The starting design is a 65-residue helical minibinder set against an MPN domain-containing protein from Sphingomonas. All structures and outcomes here come from computational prediction and assessment of the interface, not from measurement.

Target sequence: MTAALKERVSDRQSIHDWKTLADYLRCVIGHSTAEHFRVLYMDSGNKLIADETLAIGTYDSVEVFPREVLSKALLCGAAAIVLAHNHPSGNAEPSIADVRMTRRIMALAKELNIDVHDHIIVTRQGQSSLRTLGLMRP

Starting design: FARYRKRVPEGVFRRLERRMMRRFNRILDAYDRSSGSGADEERLLRALRRFNREMVAAFEAAARA

Modelled complex:
């Protein structure tokens, strides 16, 4: 199931298929009892070129280092990334820390000409998008 | 980096990649240490912009050689 869903995301080149992406993310990290921070690295055509869990934290937190996110993007040649993590609590609302971390990554990525498409939070039953919530404006 | 892998000899690519990553990490280490000052942040973001420009130029030059 997870492998098949990953192939669908990799082969889908439409930026309008966020439901498939959210389903994939919920499948891979949405049921975890710890926070997982995951990054999808994409080429200029929005094809998935790398998919990495960069951090695993506790029930209610995970520490993320922007250097690690962006060094992988440089090494794999990513033109765009999608940030994702889960909330084991079942509450998909982003925290202030989530927003602050996202904006730090965006500031650095801008200088490297890497687009940050979204930051998606998943839970067992749902998801939220920082971009849709208007939280990815500088 | 990866877009240059086929355009640059393997040994040249690996050496240039290693050099660029060392510079990137130095800039980000300084950024992490100074986060909190607007002037320091702007200086470090400018350094990152310069790094990106120089990285592209270096790989393009290597690809033409």
């Amino acid at each position: 199931m997870t492998a098949a869903l990953k192939e669908r995301v990799s082969d889908r080149q439409s930026i309008h298929d966020w439901k498939t992406l959210a389903d994939y993310l919920r499948c891979v990290i949405g049921h975890s009892t710890a926070e997982h921070f995951r990054v999808l690295y994409m080429d200029s055509g929005n094809k998935l070129i790398a998919d990495e869990t960069l951090a695993i934290g506790t029930y209610d937190s995970v520490e993320v280092f922007p250097r690690e996110v962006l060094s992988k993007a440089l090494l794999c040649g990513a033109a765009a990334i999608v940030l994702a993590h889960n909330h084991p609590s079942g509450n998909a609302e982003p925290s202030i820390a989530d927003v602050r971390m996202t904006r730090r990554i965006m500031a650095l990525a801008k200088e490297l000409n890497i687009d940050v498409h979204d930051h998606i939070i998943v839970t067992r039953q749902g998801q939220s998008s920082l971009r849709t919530l208007g939280l990815m404006r500088p | 980096f990866a877009r240059y892998r086929k355009r640059v000899p393997e040994g040249v690519f690996r050496r240039l990649e290693r050099r660029m990553m060392r510079r990137f990490n130095r800039i980000l280490d300084a950024y992490d240490r100074s986060s909190g000052s607007g002037a320091d942040e702007e200086r470090l973001l400018r350094a990152l912009r310069r790094f990106n420009r120089e990285m592209v130029a270096a790989f393009e030059a290597a690809a033409r050689a």

The binder lays helices 2 and 3 across a mostly helical, leucine-rich patch. From helix 2, E17, M21 and F24 together cover target L70, S71, L74 and L75. Further along, binder L28 lies against target R67 and L108, D29 forms a salt bridge with that arginine, and Y31 rests on target R104 and L108.

From helix 3, L48 meets target L108, E111 and L112. Binder L45 and R49 also touch that glutamate, R49 with a salt bridge, while binder F51 and N52 lean on target L112. At the binder's N-terminus, F1 sits against target L74 and L75 and makes a backbone-to-backbone hydrogen bond with L74.

## Round 1: Y31L and N52F

Introducing Y31L and N52F is predicted to leave binding intact. In helix 2, leucine gives up the tyrosine's packing on target R104 and L108, leaving a backbone hydrogen bond to R104. In helix 3, F52 keeps target L112 and reaches N113, and binder E41 gains a salt bridge with target R104. Gains and losses may cancel. The starting design remains the template, the best so far and the base for further swaps.

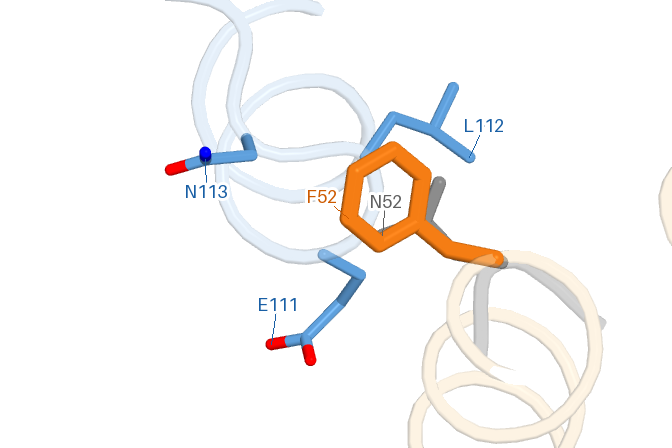
N52F beside target E111, L112 and N113, with the old side chain gray, the new one orange and target residues blue. Each close-up shows one of several predicted models, with close polar atoms joined by dashes; only those that persist from model to model count as bonds in the text.

## Round 2: E17D and R49M

Predicted affinity for the E17D, R49M variant goes down sharply, and the swaps are dropped. The variant cannot be placed reliably, so only the old contacts offer clues. The shorter aspartate may fail to reach target L75, and methionine cannot replace the arginine's salt bridge with target E111. Neither swap can be blamed alone.

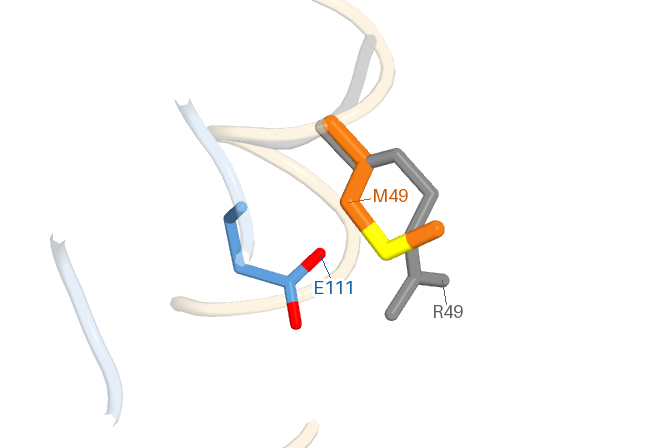
R49M near target E111, with the variant laid onto the template's pose.

## Round 3: Y31T and F51W

Relative to the template, Y31T with F51W is expected to bind about the same. The small threonine only grazes target R104, whereas the larger ring at 51 spans target L74 as well as L112. Binder N25 picks up target R67 and binder L45 picks up target A107, but N52 leaves target L112. The contacts shift without evident benefit, and the template stays.

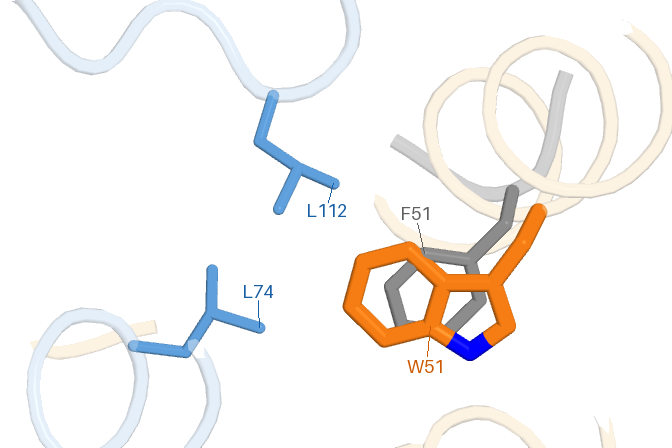
F51W with target L74 and L112.

## Round 4: S35W and L45K

Modelled binding strength for the S35W, L45K variant seems level with the template. Tryptophan brings a loop position with no steady contact onto target R104. Lysine lies against target E111 as the leucine did, while binder L48 and R49 stop packing on that glutamate. This may offset the new loop contact, and neither swap is kept.

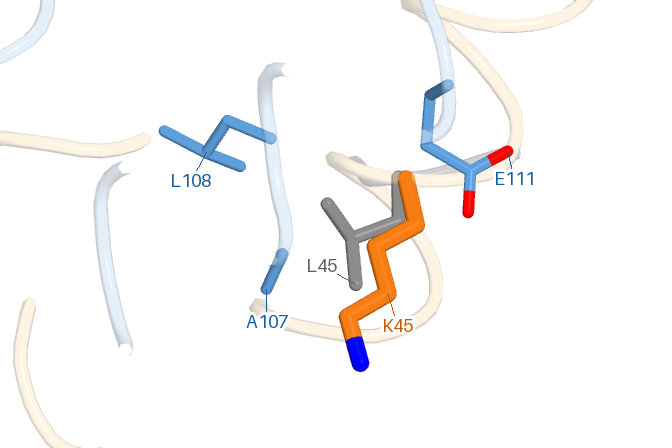
L45K beside target A107, L108 and E111.

## Round 5: F24W and D29N

I'd call F24W with D29N neutral for predicted binding. Tryptophan retains target L70, S71 and L74, extends to L112 and hydrogen-bonds to S71. Asparagine trades the salt bridge with target R67 for a hydrogen bond. There appears to be room for a bigger ring at binder position 24, but the pair does not displace the template.

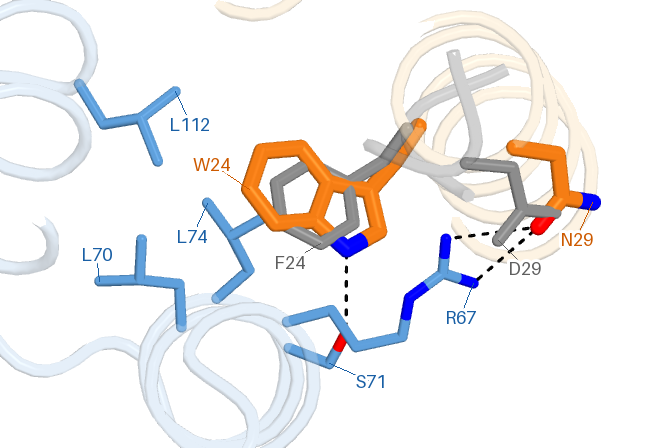
F24W and D29N with target R67, L70, S71, L74 and L112.

## Round 6: L48K

Here's what L48K does to this binder: it greatly lowers computed affinity. The original leucine sits in helix 3 against target L108, E111 and L112, and the variant has no dependable bound arrangement. Burying a charge between two leucines likely costs more than the nearby glutamate can repay. The template keeps L48.

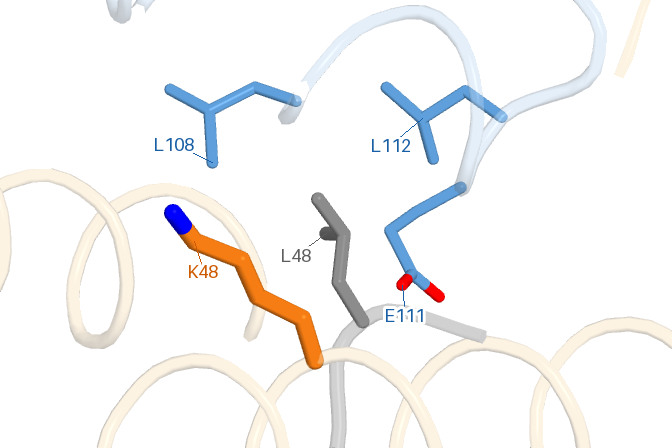
L48K among target L108, E111 and L112.

## Round 7: Y31M and R49Y

Introducing Y31M and R49Y leaves predicted binding about where it was, so the template holds. Methionine covers target R104 and L108 as the tyrosine did. Y49 still rests on target E111, without the salt bridge. That charge pair looks dispensable here, which suggests its loss alone does not explain round 2.

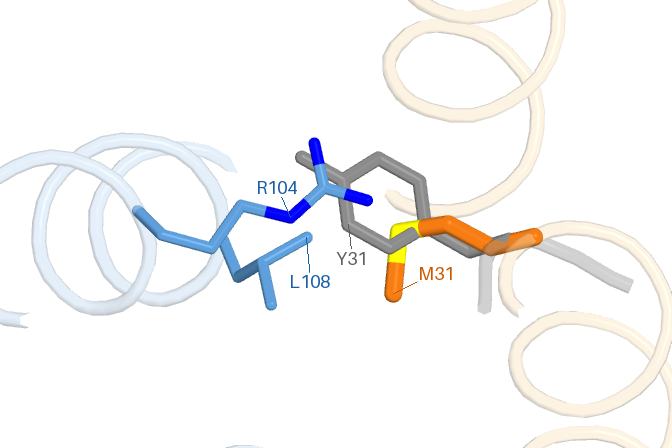
Y31M against target R104 and L108.

## Round 8: D29L and D32L

Predicted affinity for the D29L, D32L variant stays about the same. Helix 2 loses the D29 salt bridge with target R67 and the faint D32 contact with target R104, and neither leucine finds a steady partner. Binder N25 now hydrogen-bonds to target R67, perhaps compensating, while binder L48 slips off target E111. Both swaps are set aside.

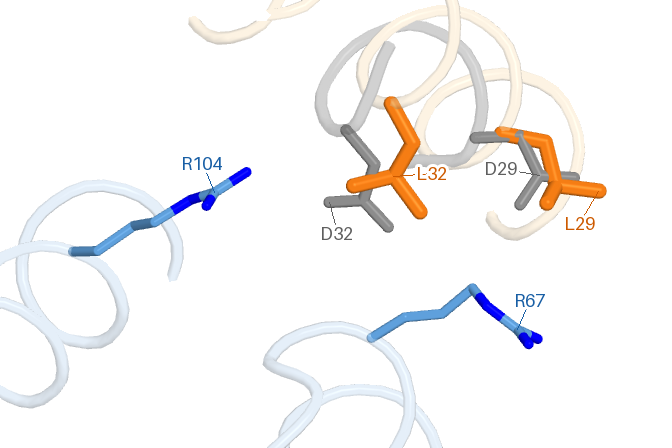
D29L and D32L near target R67 and R104.

## Round 9: L48H

Relative to the template, L48H is predicted to bind far worse and is discarded. No trustworthy pose emerges to compare with the leucine's contacts on target L108, E111 and L112. Histidine is often uncharged, but it is polar and rigid. Taken with round 6, this suggests that the site needs a hydrophobic side chain of suitable shape.

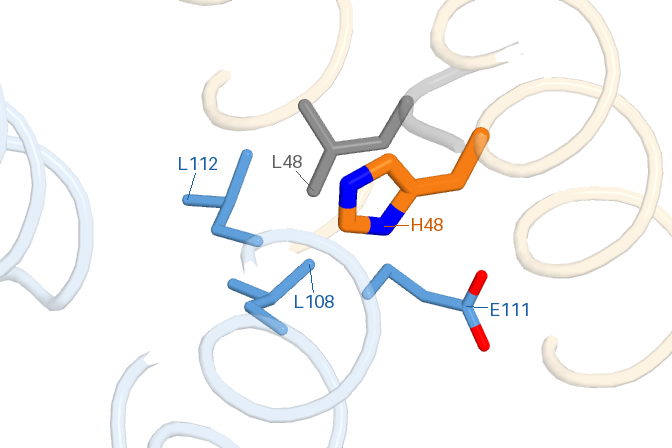
L48H among target L108, E111 and L112.

## Round 10: D29L

Computed binding strength for D29L alone seems level with the template, which stays in place. Leucine lies against target R67 instead of pairing with its charge, and binder N25 gains a hydrogen bond to target S71. Arginine has a hydrocarbon stem as well as a charged tip, which may be why it accepts either kind of neighbour.

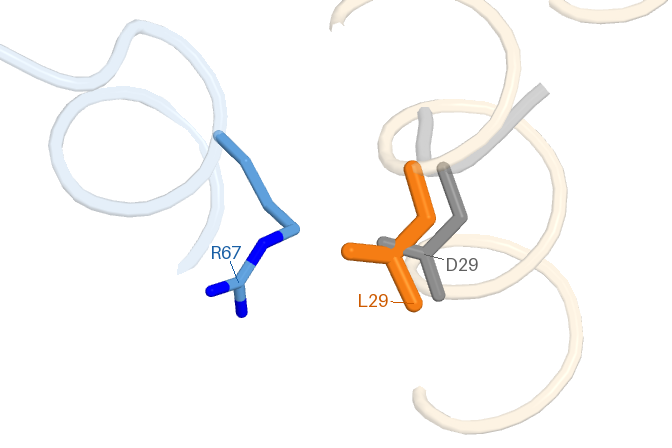
D29L beside target R67.

## Round 11: L28F and L45K

I'd call L28F with L45K a winner for predicted binding, and this variant becomes the template. F28 touches the same target residues as the leucine, R67 and L108, and K45 stays on target E111. Elsewhere, binder E41 gains a salt bridge with target R104 and binder F51 reaches target L74, while L48 loses target E111.

The broader ring may fill the space between arginine and leucine more fully, and lysine puts a positive charge near a glutamate. L45K brought no net gain in round 4, which hints at F28, but neither swap is tested alone.

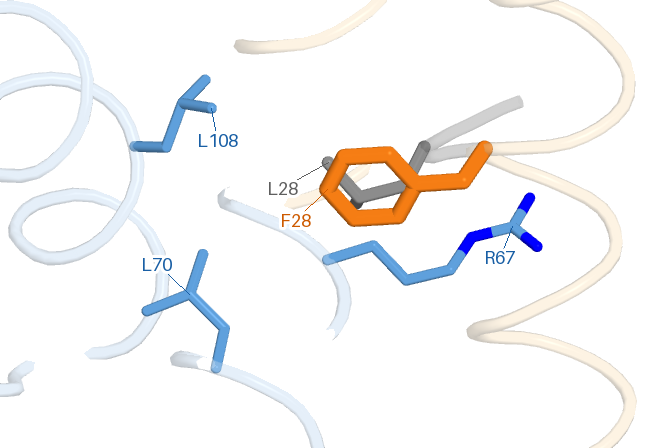
L28F with target R67, L70 and L108.

## Round 12: A2G and L44F

Here's what A2G and L44F do to this binder: they raise predicted affinity, and both enter the template. At the start of helix 1, alanine's contact with target C76 gives way to a hydrogen bond between the backbones of G2 and target L74. Glycine's flexibility may permit that approach. In helix 3, F44 stays on target L108, offering a larger hydrophobic face. The gain, which cannot be divided between the swaps, comes despite binder Y31 losing a hydrogen bond to target R104 and binder M55 leaving target L74.

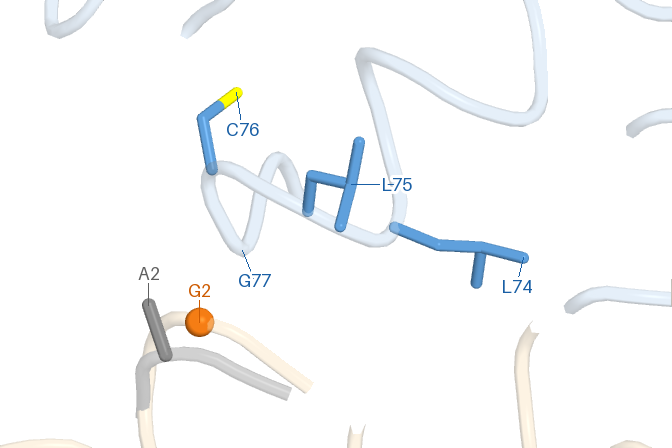
A2G beside target L74, L75, C76 and G77.

## Round 13: F24Y

Introducing F24Y is expected to leave binding essentially unchanged. The ring keeps target L70, S71 and L74, adds packing on R67, and the tyrosine hydrogen-bonds to the target backbone at R67 and S71. Those bonds may only repay the cost of taking a hydroxyl out of water. The template keeps F24.

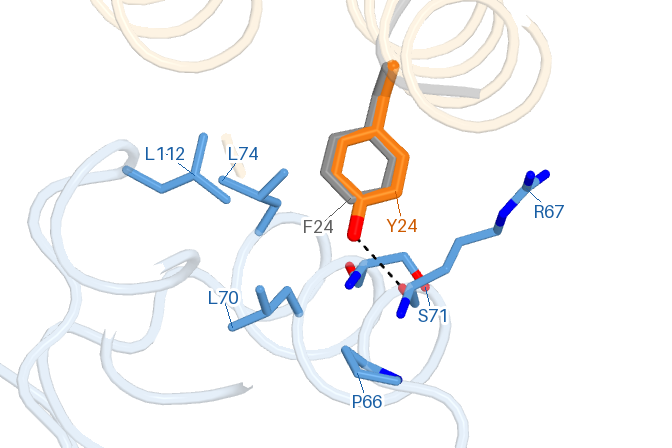
F24Y with target P66, R67, L70, S71, L74 and L112.

## Round 14: R5L

Predicted affinity for the R5L variant stays level, and the swap is not adopted. The helix 1 arginine only brushes target L75, and leucine makes no lasting contact. This position seems too peripheral for added hydrophobicity to help.

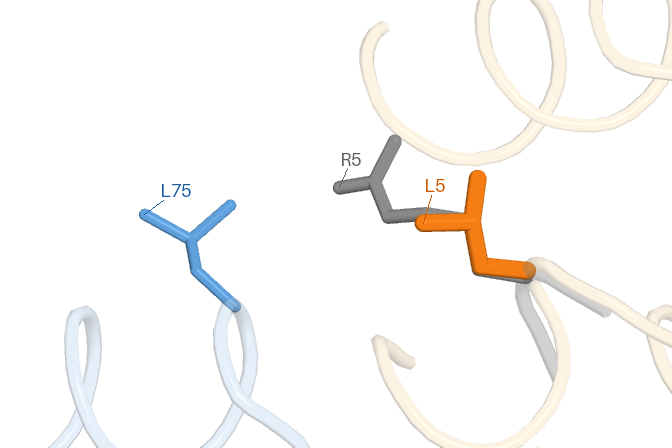
R5L near target L75.

## Round 15: M21H and L48W

Relative to the template, M21H with L48W is modelled to bind far worse and is dropped. In the template, M21 covers target S71 and L75, and L48 covers target L108 and L112; the variant's placement is too uncertain to read. Histidine may be too polar for the first site, and tryptophan too bulky for the second. Earlier results cast suspicion on position 48, but either swap could be responsible.

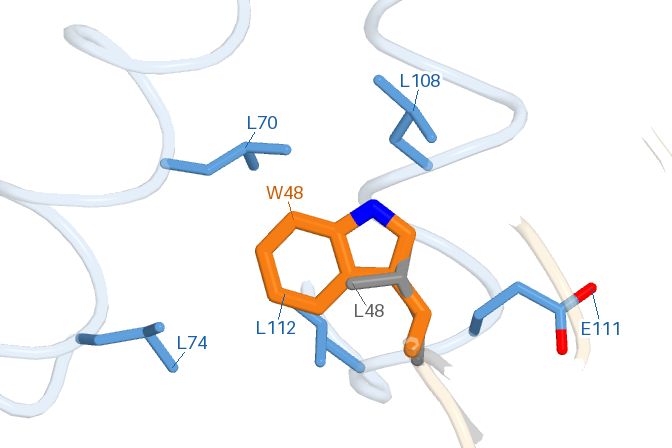
L48W among target L70, L74, L108, E111 and L112.

## Round 16: D29E and K45H

Computed binding strength for the D29E, K45H variant seems level with the template. Glutamate preserves the salt bridge with target R67, while histidine touches target A107 and E111 and hydrogen-bonds to the latter. Binder N25 gains contact with target R67 as binder D32 loses its salt bridge there, and L48 shifts from target L112 to E111. These look like even trades, and the template stands.

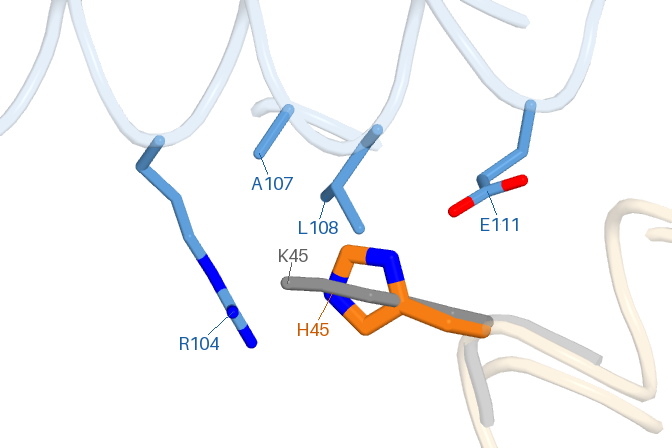
K45H with target R104, A107, L108 and E111.

## Round 17: F1M

I'd call F1M a winner for predicted binding by a wide margin, and it joins the template. Methionine keeps the backbone hydrogen bond and packing with target L74 but gives up L75, while binder M21 regains target L74. A flexible side chain may let the N-terminus and helix 2 settle more closely around that leucine, though these modest contact changes do not explain so large a gain.

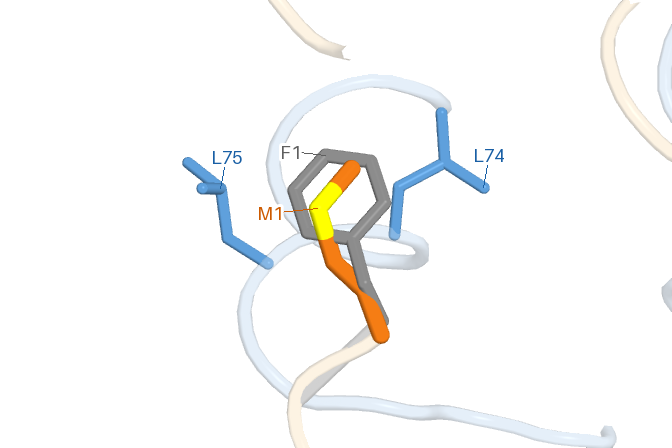
F1M beside target L74 and L75.

## The resulting design

The best design carries F1M, A2G, L28F, L44F and L45K. It is predicted to bind far better than the start, and its interface is modelled with confidence.

Final sequence: MGRYRKRVPEGVFRRLERRMMRRFNRIFDAYDRSSGSGADEERFKRALRRFNREMVAAFEAAARA

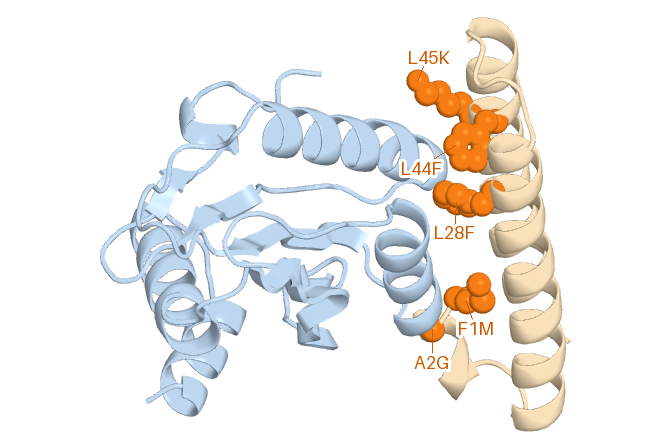
The whole final complex, with the target pale blue, the binder pale orange and side chains that differ from the start as orange spheres.

## What this target wants

The predictions favor close hydrophobic cover of the target's leucines. Binder M1, M21, F24, F51 and M55 surround target L74, whose backbone also hydrogen-bonds to binder M1 and G2. Binder F28, F44 and L48 cover target L108, and binder L48, F51 and N52 cover target L112. Methionine at position 1 is the only gain traced to a single swap; F28 is favored together with K45, and F44 together with G2. Position 24 accepts all three aromatic side chains tried.

Around this core, binder D29 and D32 pair with target R67, binder E41 pairs with target R104, and binder K45 and R49 face target E111. This rim appears more forgiving: positions 29 and 31 accept varied side chains, and extra hydrogen bonds or contacts do not reliably improve predicted binding.

The predictions also favor keeping leucine at binder position 48. They argue against lysine or histidine there, against tryptophan there combined with histidine at 21, and against pairing E17D with R49M.